# Design review: a helical minibinder against the copper chaperone CopZ

The binder covered a patch centred on one helix of CopZ, a copper chaperone from Actinomycetes. That helix presented a serine, two leucines and two aspartates, and a neighbouring strand added a charged rim. The structures here were computed, and every statement about binding rests on a prediction, with nothing measured.

Target sequence: MSSTLQLTVRGMHCGSCALLIDDALAGLPGVIDSRTSTRAGRSTVTHDHRTAEFEIIAAIEELGYRAEPAVG

Starting binder, 82 residues: SVLARLKAMLRVLQRKVEAFRARGRRSPHAERRFRKVVEKTDMLARFVAEREAHPKPGEDRMIRMLMGVVERKIAKLERLAQ

In silico complex, binder last:
């Protein structure tokens, strides 16, 4: 029913970046939960069919960060 | 200043967090949501404290976006309280 997406996020320089990302993702209809770590440079997003991966990435990039699926 | 406005809004959120904490126990779902609001409120507080001690120019847009975050967290607490 839901999927978990792990993203590498670049350009986060302080903890407020994580707040902005999680807030923007919460505004997407299919995002159930997200947890973004500035220290780790990662965002973990739980989402369903109402929001696709490219929409999650686009929302993060509109804030001025770069996001891509995490490698392994 | 924009930072001063964020701080004032954050104080409203902090008061609502404390009011919510003082209420009786909630479902595990509501408790989980509340703890997440508390975590985000603490992060906002650390940001404000840091910028008061070490002001950085050019952050007004980001700070206005954080004011929106505060507003949405207040709304979330109000929904959890219903």
């Amino acid at each position: 029913m839901s999927s978990t997406l792990q993203l590498t996020v670049r350009g986060m320089h302080c903890g407020s970046c994580a707040l902005l990302i999680d807030d923007a993702l919460a505004g997407l209809p299919g995002v159930i939960d997200s947890r973004t770590s500035t220290r780790a440079g990662r965002s973990t997003v739980t989402h369903d069919h109402r929001t696709a991966e490219f929409e999650i990435i686009a929302a993060i990039e509109e804030l001025g960060y770069r996001a891509e699926p995490a490698v392994g | 200043s924009v930072l001063a406005r964020l701080k004032a809004m954050l104080r409203v959120l902090q008061r609502k967090v404390e009011a919510f904490r003082a209420r009786g126990r909630r479902s595990p779902h509501a408790e989980r949501r509340f703890r997440k609001v508390v975590e985000k409120t603490d992060m906002l507080a650390r940001f404000v404290a840091e910028r008061e001690a070490h002001p950085k120019p050019g952050e007004d847009r980001m700070i206005r976006m954080l004011m929106g975050v505060v507003e949405r967290k207040i709304a979330k607490l109000e929904r959890l309280a219903q």

Binder helices 2 and 3 lay across target Ser16, Leu19 and Leu20, while basic side chains reached target Asp22, Asp23 and Asp33. Each trial was made on, and compared with, the baseline: the best design up to that point.

## Trial 1: F47A

Binder Phe47, on helix 2, rested against target Ser16. F47A was predicted to make the binder far less potent than the baseline. No reliable bound arrangement emerged, which suggested that a methyl group could not replace the ring's broad packing surface. Phe47 stayed.

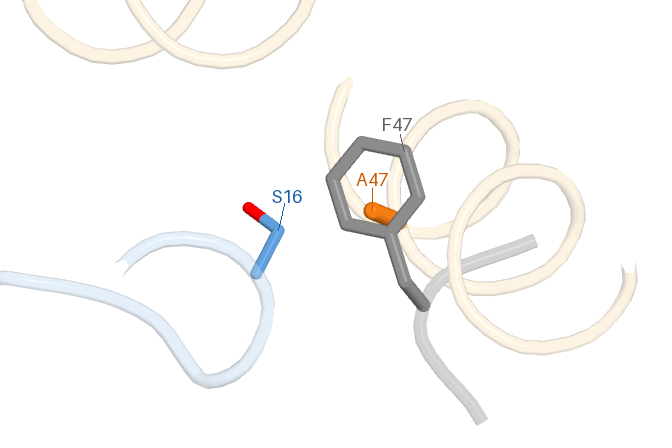
F47A beside target Ser16, with the old side chain in gray, the new one in orange and the target residue in blue. Throughout, dashed lines are the polar contacts of just the one model drawn; the text counts only contacts that most of the models share.

## Trial 2: L66A

Binder Leu66, on helix 3, sat among target Ser16, Leu19 and Leu20. Following L66A, the binder was expected to bind far less tightly, and it could not be placed with confidence. Shortening the side chain probably left a gap in the hydrophobic centre of the interface, and the mutation was dropped.

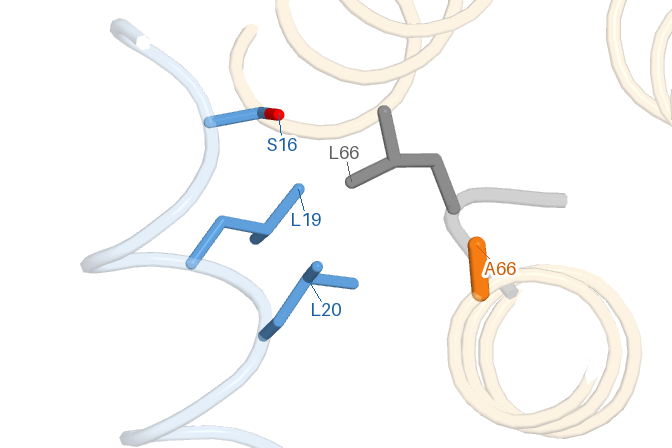
L66A with target Ser16, Leu19 and Leu20.

## Trial 3: M43V and R72N

Binder Met43 touched target Leu19, and binder Arg72 lay against target Asp23 in a salt bridge. With M43V and R72N, the modelled complex showed severely impaired binding. Its geometry was uncertain. Both replacements were shorter and one removed a charge, but their effects could not be separated, and neither was kept.

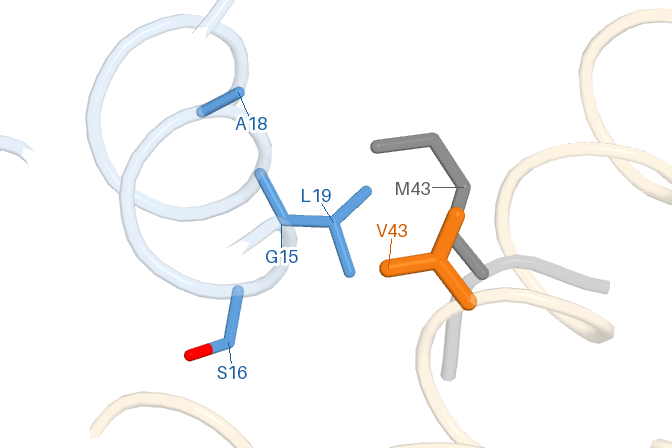
M43V with target Gly15, Ser16, Ala18 and Leu19.

## Trial 4: K36R and R72K

Binder Lys36 formed a salt bridge with target Asp33 and a hydrogen bond to the Ser34 backbone, while binder Arg72 paired with target Asp23. Together, K36R and R72K lowered predicted potency.

Arg36 kept the backbone bond but paired with target Asp22 instead, and lay against the like-charged target Arg35. Lys72 still bridged to Asp23. These contacts did not reveal which mutation was costly, and the baseline stood.

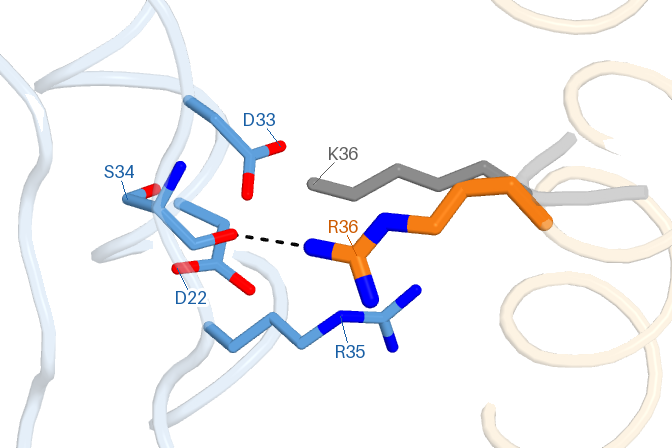
K36R with target Asp22, Asp33, Ser34 and Arg35.

## Trial 5: K36R

K36R alone replaced the lysine that engaged target Asp33 and Ser34, leaving binder Arg72 in place. The binder was predicted to bind more tightly and became the baseline.

Arg36 preserved both interactions despite the nearby charge of target Arg35, perhaps because its guanidinium group offered more hydrogen-bonding geometries. The comparison implicated R72K in the previous loss: lysine apparently could not stand in for Arg72, even with the salt bridge intact.

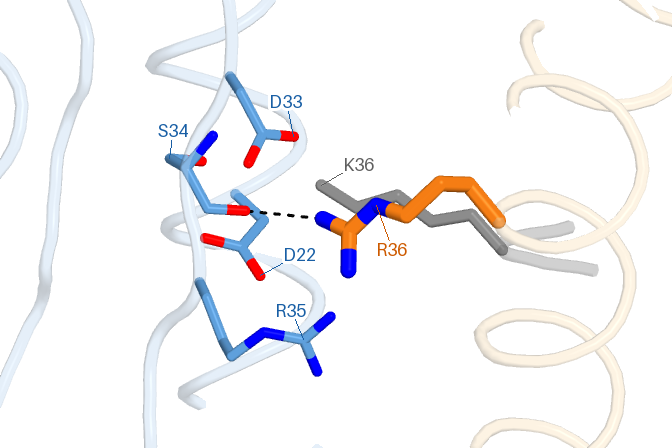
K36R among target Asp22, Asp33, Ser34 and Arg35.

## Trial 6: L66M and V69A

On helix 3, binder Leu66 contacted target Ser16, Leu19 and Leu20, and binder Val69 touched target Asp23. Following L66M and V69A, computed binding was greatly impaired, with no dependable placement of the binder. A more flexible chain beside a smaller one may have loosened the packing of this helix. Both mutations were discarded.

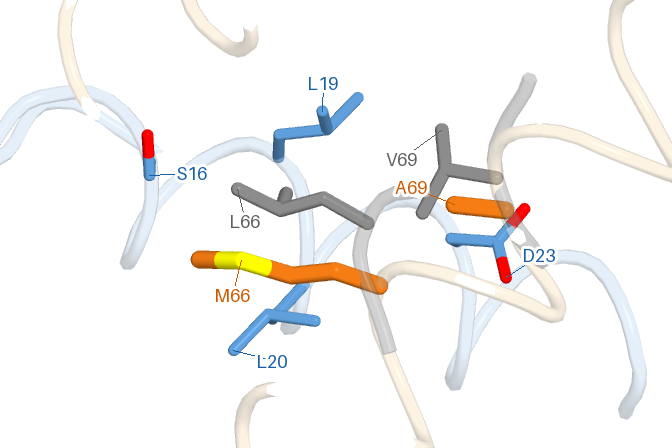
L66M and V69A with target Ser16, Leu19, Leu20 and Asp23.

## Trial 7: V12R and M62H

Binder Val12, on helix 1, had no lasting contact with the target, and Met62, on helix 3, only grazed target Ser16 and Leu20. V12R with M62H raised predicted potency, and both were carried forward.

His62 hydrogen-bonded to Ser16 and nestled against it and Leu20, while binder Arg36 gained packing against target Arg35. Arg12 made no stable contact. Histidine, offering a flat ring with a polar edge, was the likelier contributor, although this trial did not isolate it.

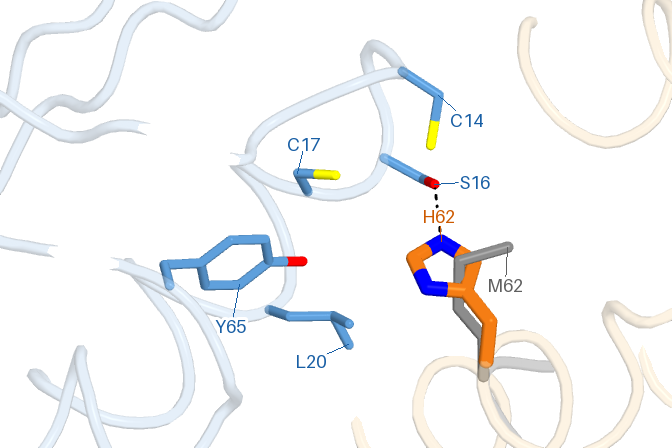
M62H with target Cys14, Ser16, Cys17, Leu20 and Tyr65.

## Trial 8: E39K

Binder Glu39, on helix 2, formed a salt bridge with target Arg35. Following E39K, the binder was expected to bind less tightly. Lys39 found no consistent partner, so the charge reversal probably cost a useful attraction to the strand. Glu39 was retained.

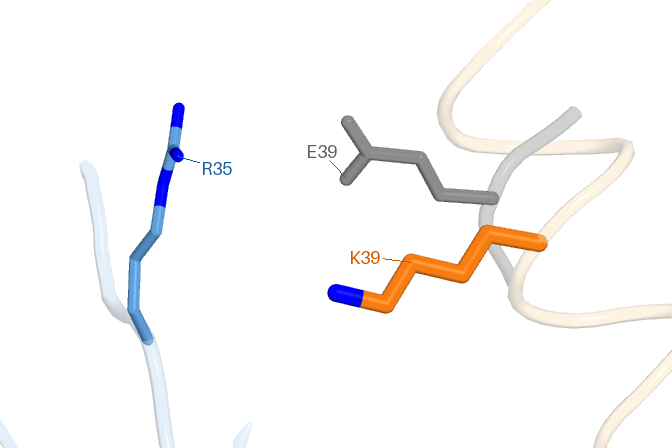
E39K beside target Arg35.

## Trial 9: L66H

L66H put a polar ring where binder Leu66 had met target Ser16, Leu19 and Leu20. The modelled complex showed much poorer binding, and the baseline was unchanged.

His66 hydrogen-bonded to Ser16 and touched Leu20, but no longer reached Leu19. Meanwhile binder His62 lost its hydrogen bond and its packing against Ser16 and Leu20. The histidines seemed to compete for one site, so the new bond came at a neighbour's expense.

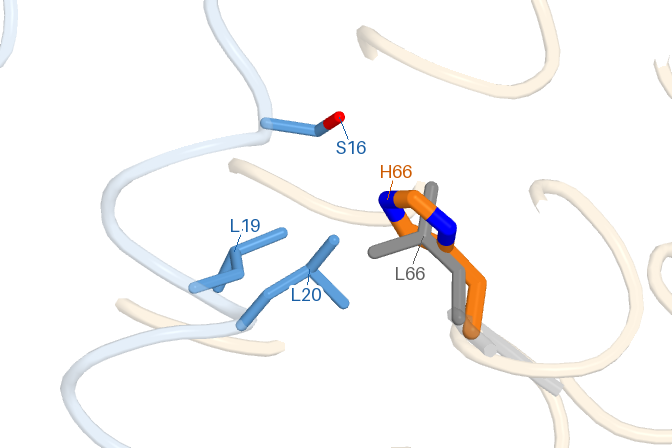
L66H with target Ser16, Leu19 and Leu20.

## Trial 10: E39D and R72Y

Binder Glu39 and Arg72 formed salt bridges with target Arg35 and Asp23, respectively. E39D with R72Y was predicted to render the binder far less potent, and gave no trustworthy bound structure. Aspartate may have had too little reach, and tyrosine lacked the positive charge, but either or both could have been responsible. Neither was adopted.

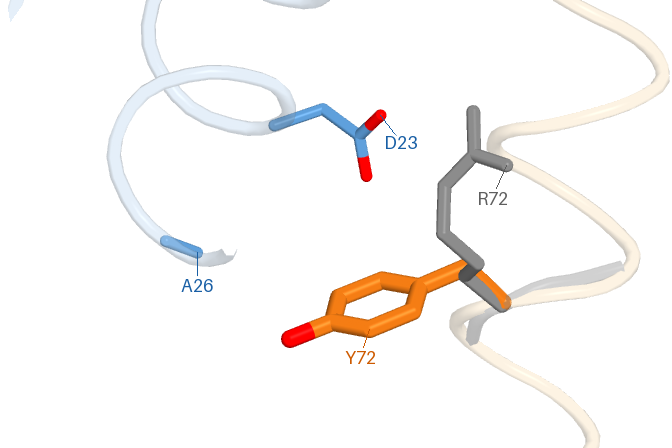
R72Y, superimposed on the earlier design's pose, with target Asp23 and Ala26.

## Trial 11: K40D

Binder Lys40, on helix 2, leaned on target Leu19 and formed a salt bridge with Asp22. Following K40D, the binder was predicted to bind more tightly, and it became the baseline.

Asp40 still touched Leu19 but gave up the bridge. Binder Met43 gained contact with target Gly15, and binder Leu66 lost contact with Leu19. In this design binder Arg36 paired with both Asp22 and Asp33, so removing a competing positive charge may have helped, though the contacts did not settle the cause.

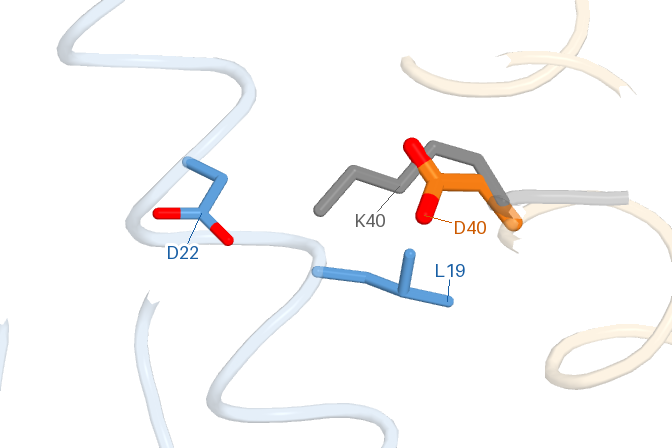
K40D with target Leu19 and Asp22.

## Trial 12: R36K and H62M

R36K and H62M restored two starting residues. Binder Arg36 had engaged target Asp22, Asp33, Ser34 and Arg35, while His62 had hydrogen-bonded to target Ser16 and touched Cys17 and Leu20. Computed binding was sharply impaired.

Lys36 held only Asp22 and Arg35, and Met62 touched only target Cys14. Thinner polar networks at both ends of the site plausibly explained the loss, in unknown proportions. Arg36 and His62 stayed.

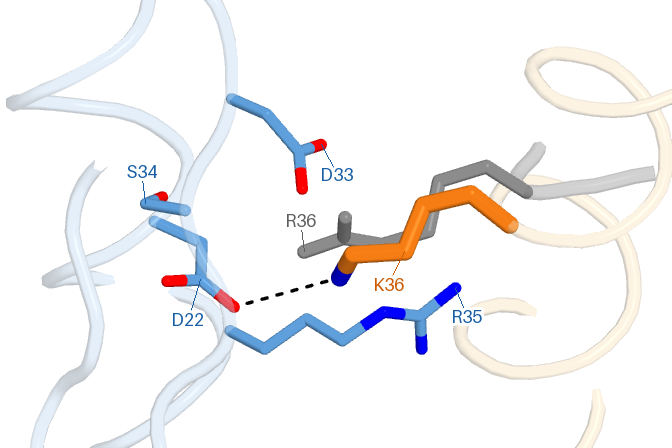
R36K with target Asp22, Asp33, Ser34 and Arg35.

## Trial 13: E59M

Binder Glu59 sat in a loop, with no persistent target contact. E59M greatly reduced predicted potency, left the binder's position unresolved and was dropped. Interface contacts did not explain this, although the glutamate may have supported the loop or the start of helix 3.

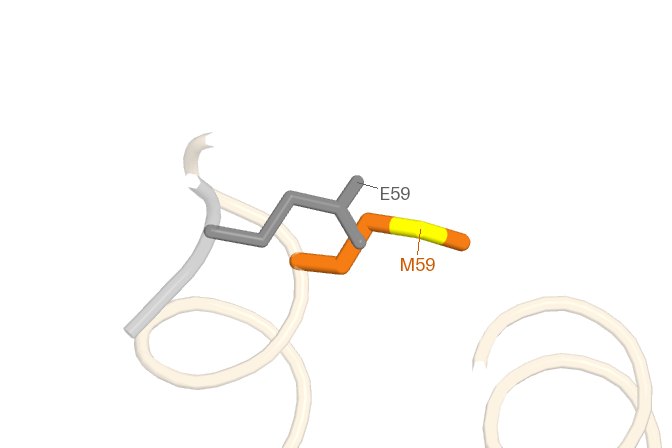
E59M, superimposed on the earlier design's pose, with no target residue near enough to draw.

## Trial 14: V69N

Binder Val69 lay against target Asp23. Following V69N, the binder was expected to bind far less tightly, and no convincing complex emerged. Despite its charged neighbour, this position seemed to need compact nonpolar packing, so valine remained.

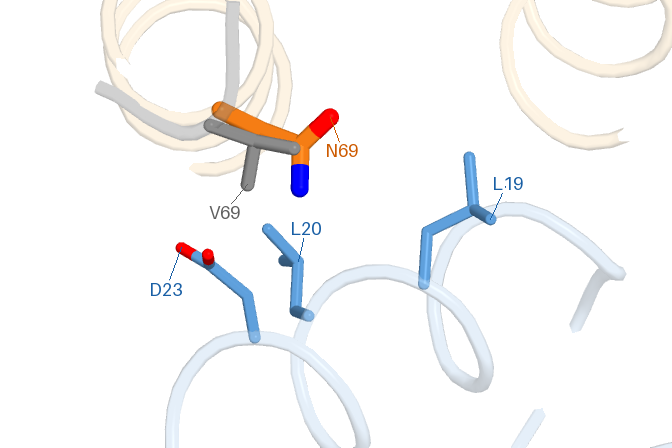
V69N with target Leu19, Leu20 and Asp23.

## Trial 15: M43D and R72N

Binder Met43 covered target Gly15 and Leu19, and Arg72 bridged to target Asp23. With M43D and R72N, the modelled complex showed roughly unchanged binding, and the baseline was kept.

Asp43 still touched Leu19, and Asn72 met Asp23 through a hydrogen bond. The salt bridge was therefore dispensable in this combination. The contrast with trial 3 could have reflected the different residue at position 43 or the mutations adopted since.

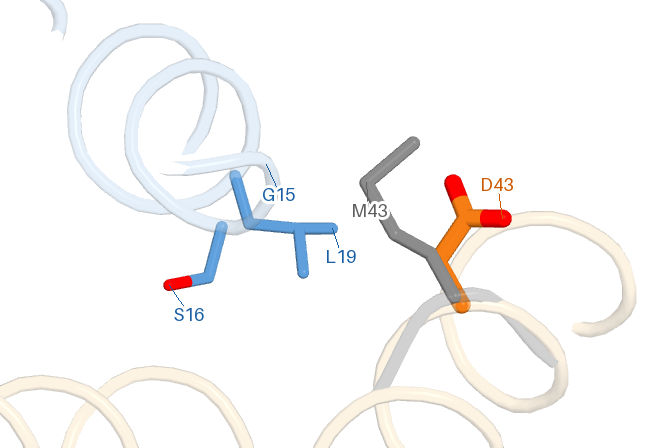
M43D with target Gly15, Ser16 and Leu19.

## Trial 16: V69T

V69T exchanged a methyl for a hydroxyl on the binder valine touching target Asp23. It was predicted to make the binder less potent and was not kept. Thr69 retained the contact and added a hydrogen bond to Asp23, which perhaps failed to repay the cost of shielding a hydroxyl from water. Its valine-like shape may explain why the loss was milder than with asparagine.

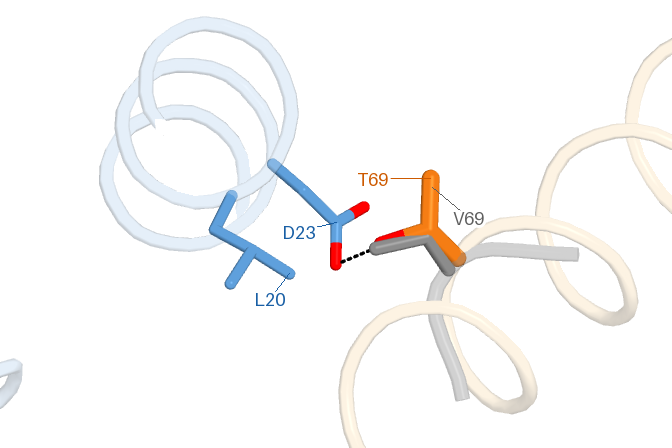
V69T with target Leu20 and Asp23.

## The resulting design: V12R, K36R, K40D and M62H

The best design came from trial 11 and was predicted to bind far better than the starting binder.

Final sequence: SVLARLKAMLRRLQRKVEAFRARGRRSPHAERRFRRVVEDTDMLARFVAEREAHPKPGEDRHIRMLMGVVERKIAKLERLAQ

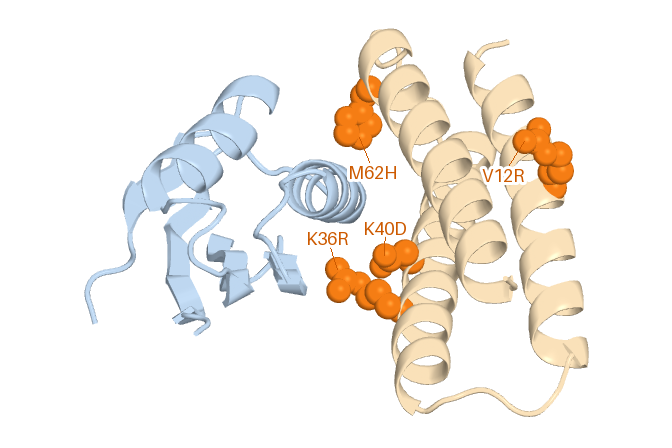
The final complex, with the target pale blue, the binder pale orange and side chains differing from the start as orange spheres.

## What CopZ wanted from a binder

Along the target helix, the predictions favored nonpolar packing: a large ring at binder position 47, leucine at 66 and valine at 69. Binder Leu44 and Met65 also covered the target leucines but went untested. Histidine at 62 appeared to suit target Ser16, although it was never changed alone.

At the rim, they favored binder Arg36 against target Asp22, Asp33 and Ser34, glutamate at 39 opposite target Arg35, and aspartate over lysine at 40. Arginine was the safest choice at 72, though asparagine was tolerated alongside Asp43.

They argued against shrinking binder residues 47 or 66, making 66 or 69 polar, reversing the charge at 39, or assuming that loop residue Glu59 was free to change. An added hydrogen bond did not ensure better predicted binding, and a lost salt bridge did not always weaken it.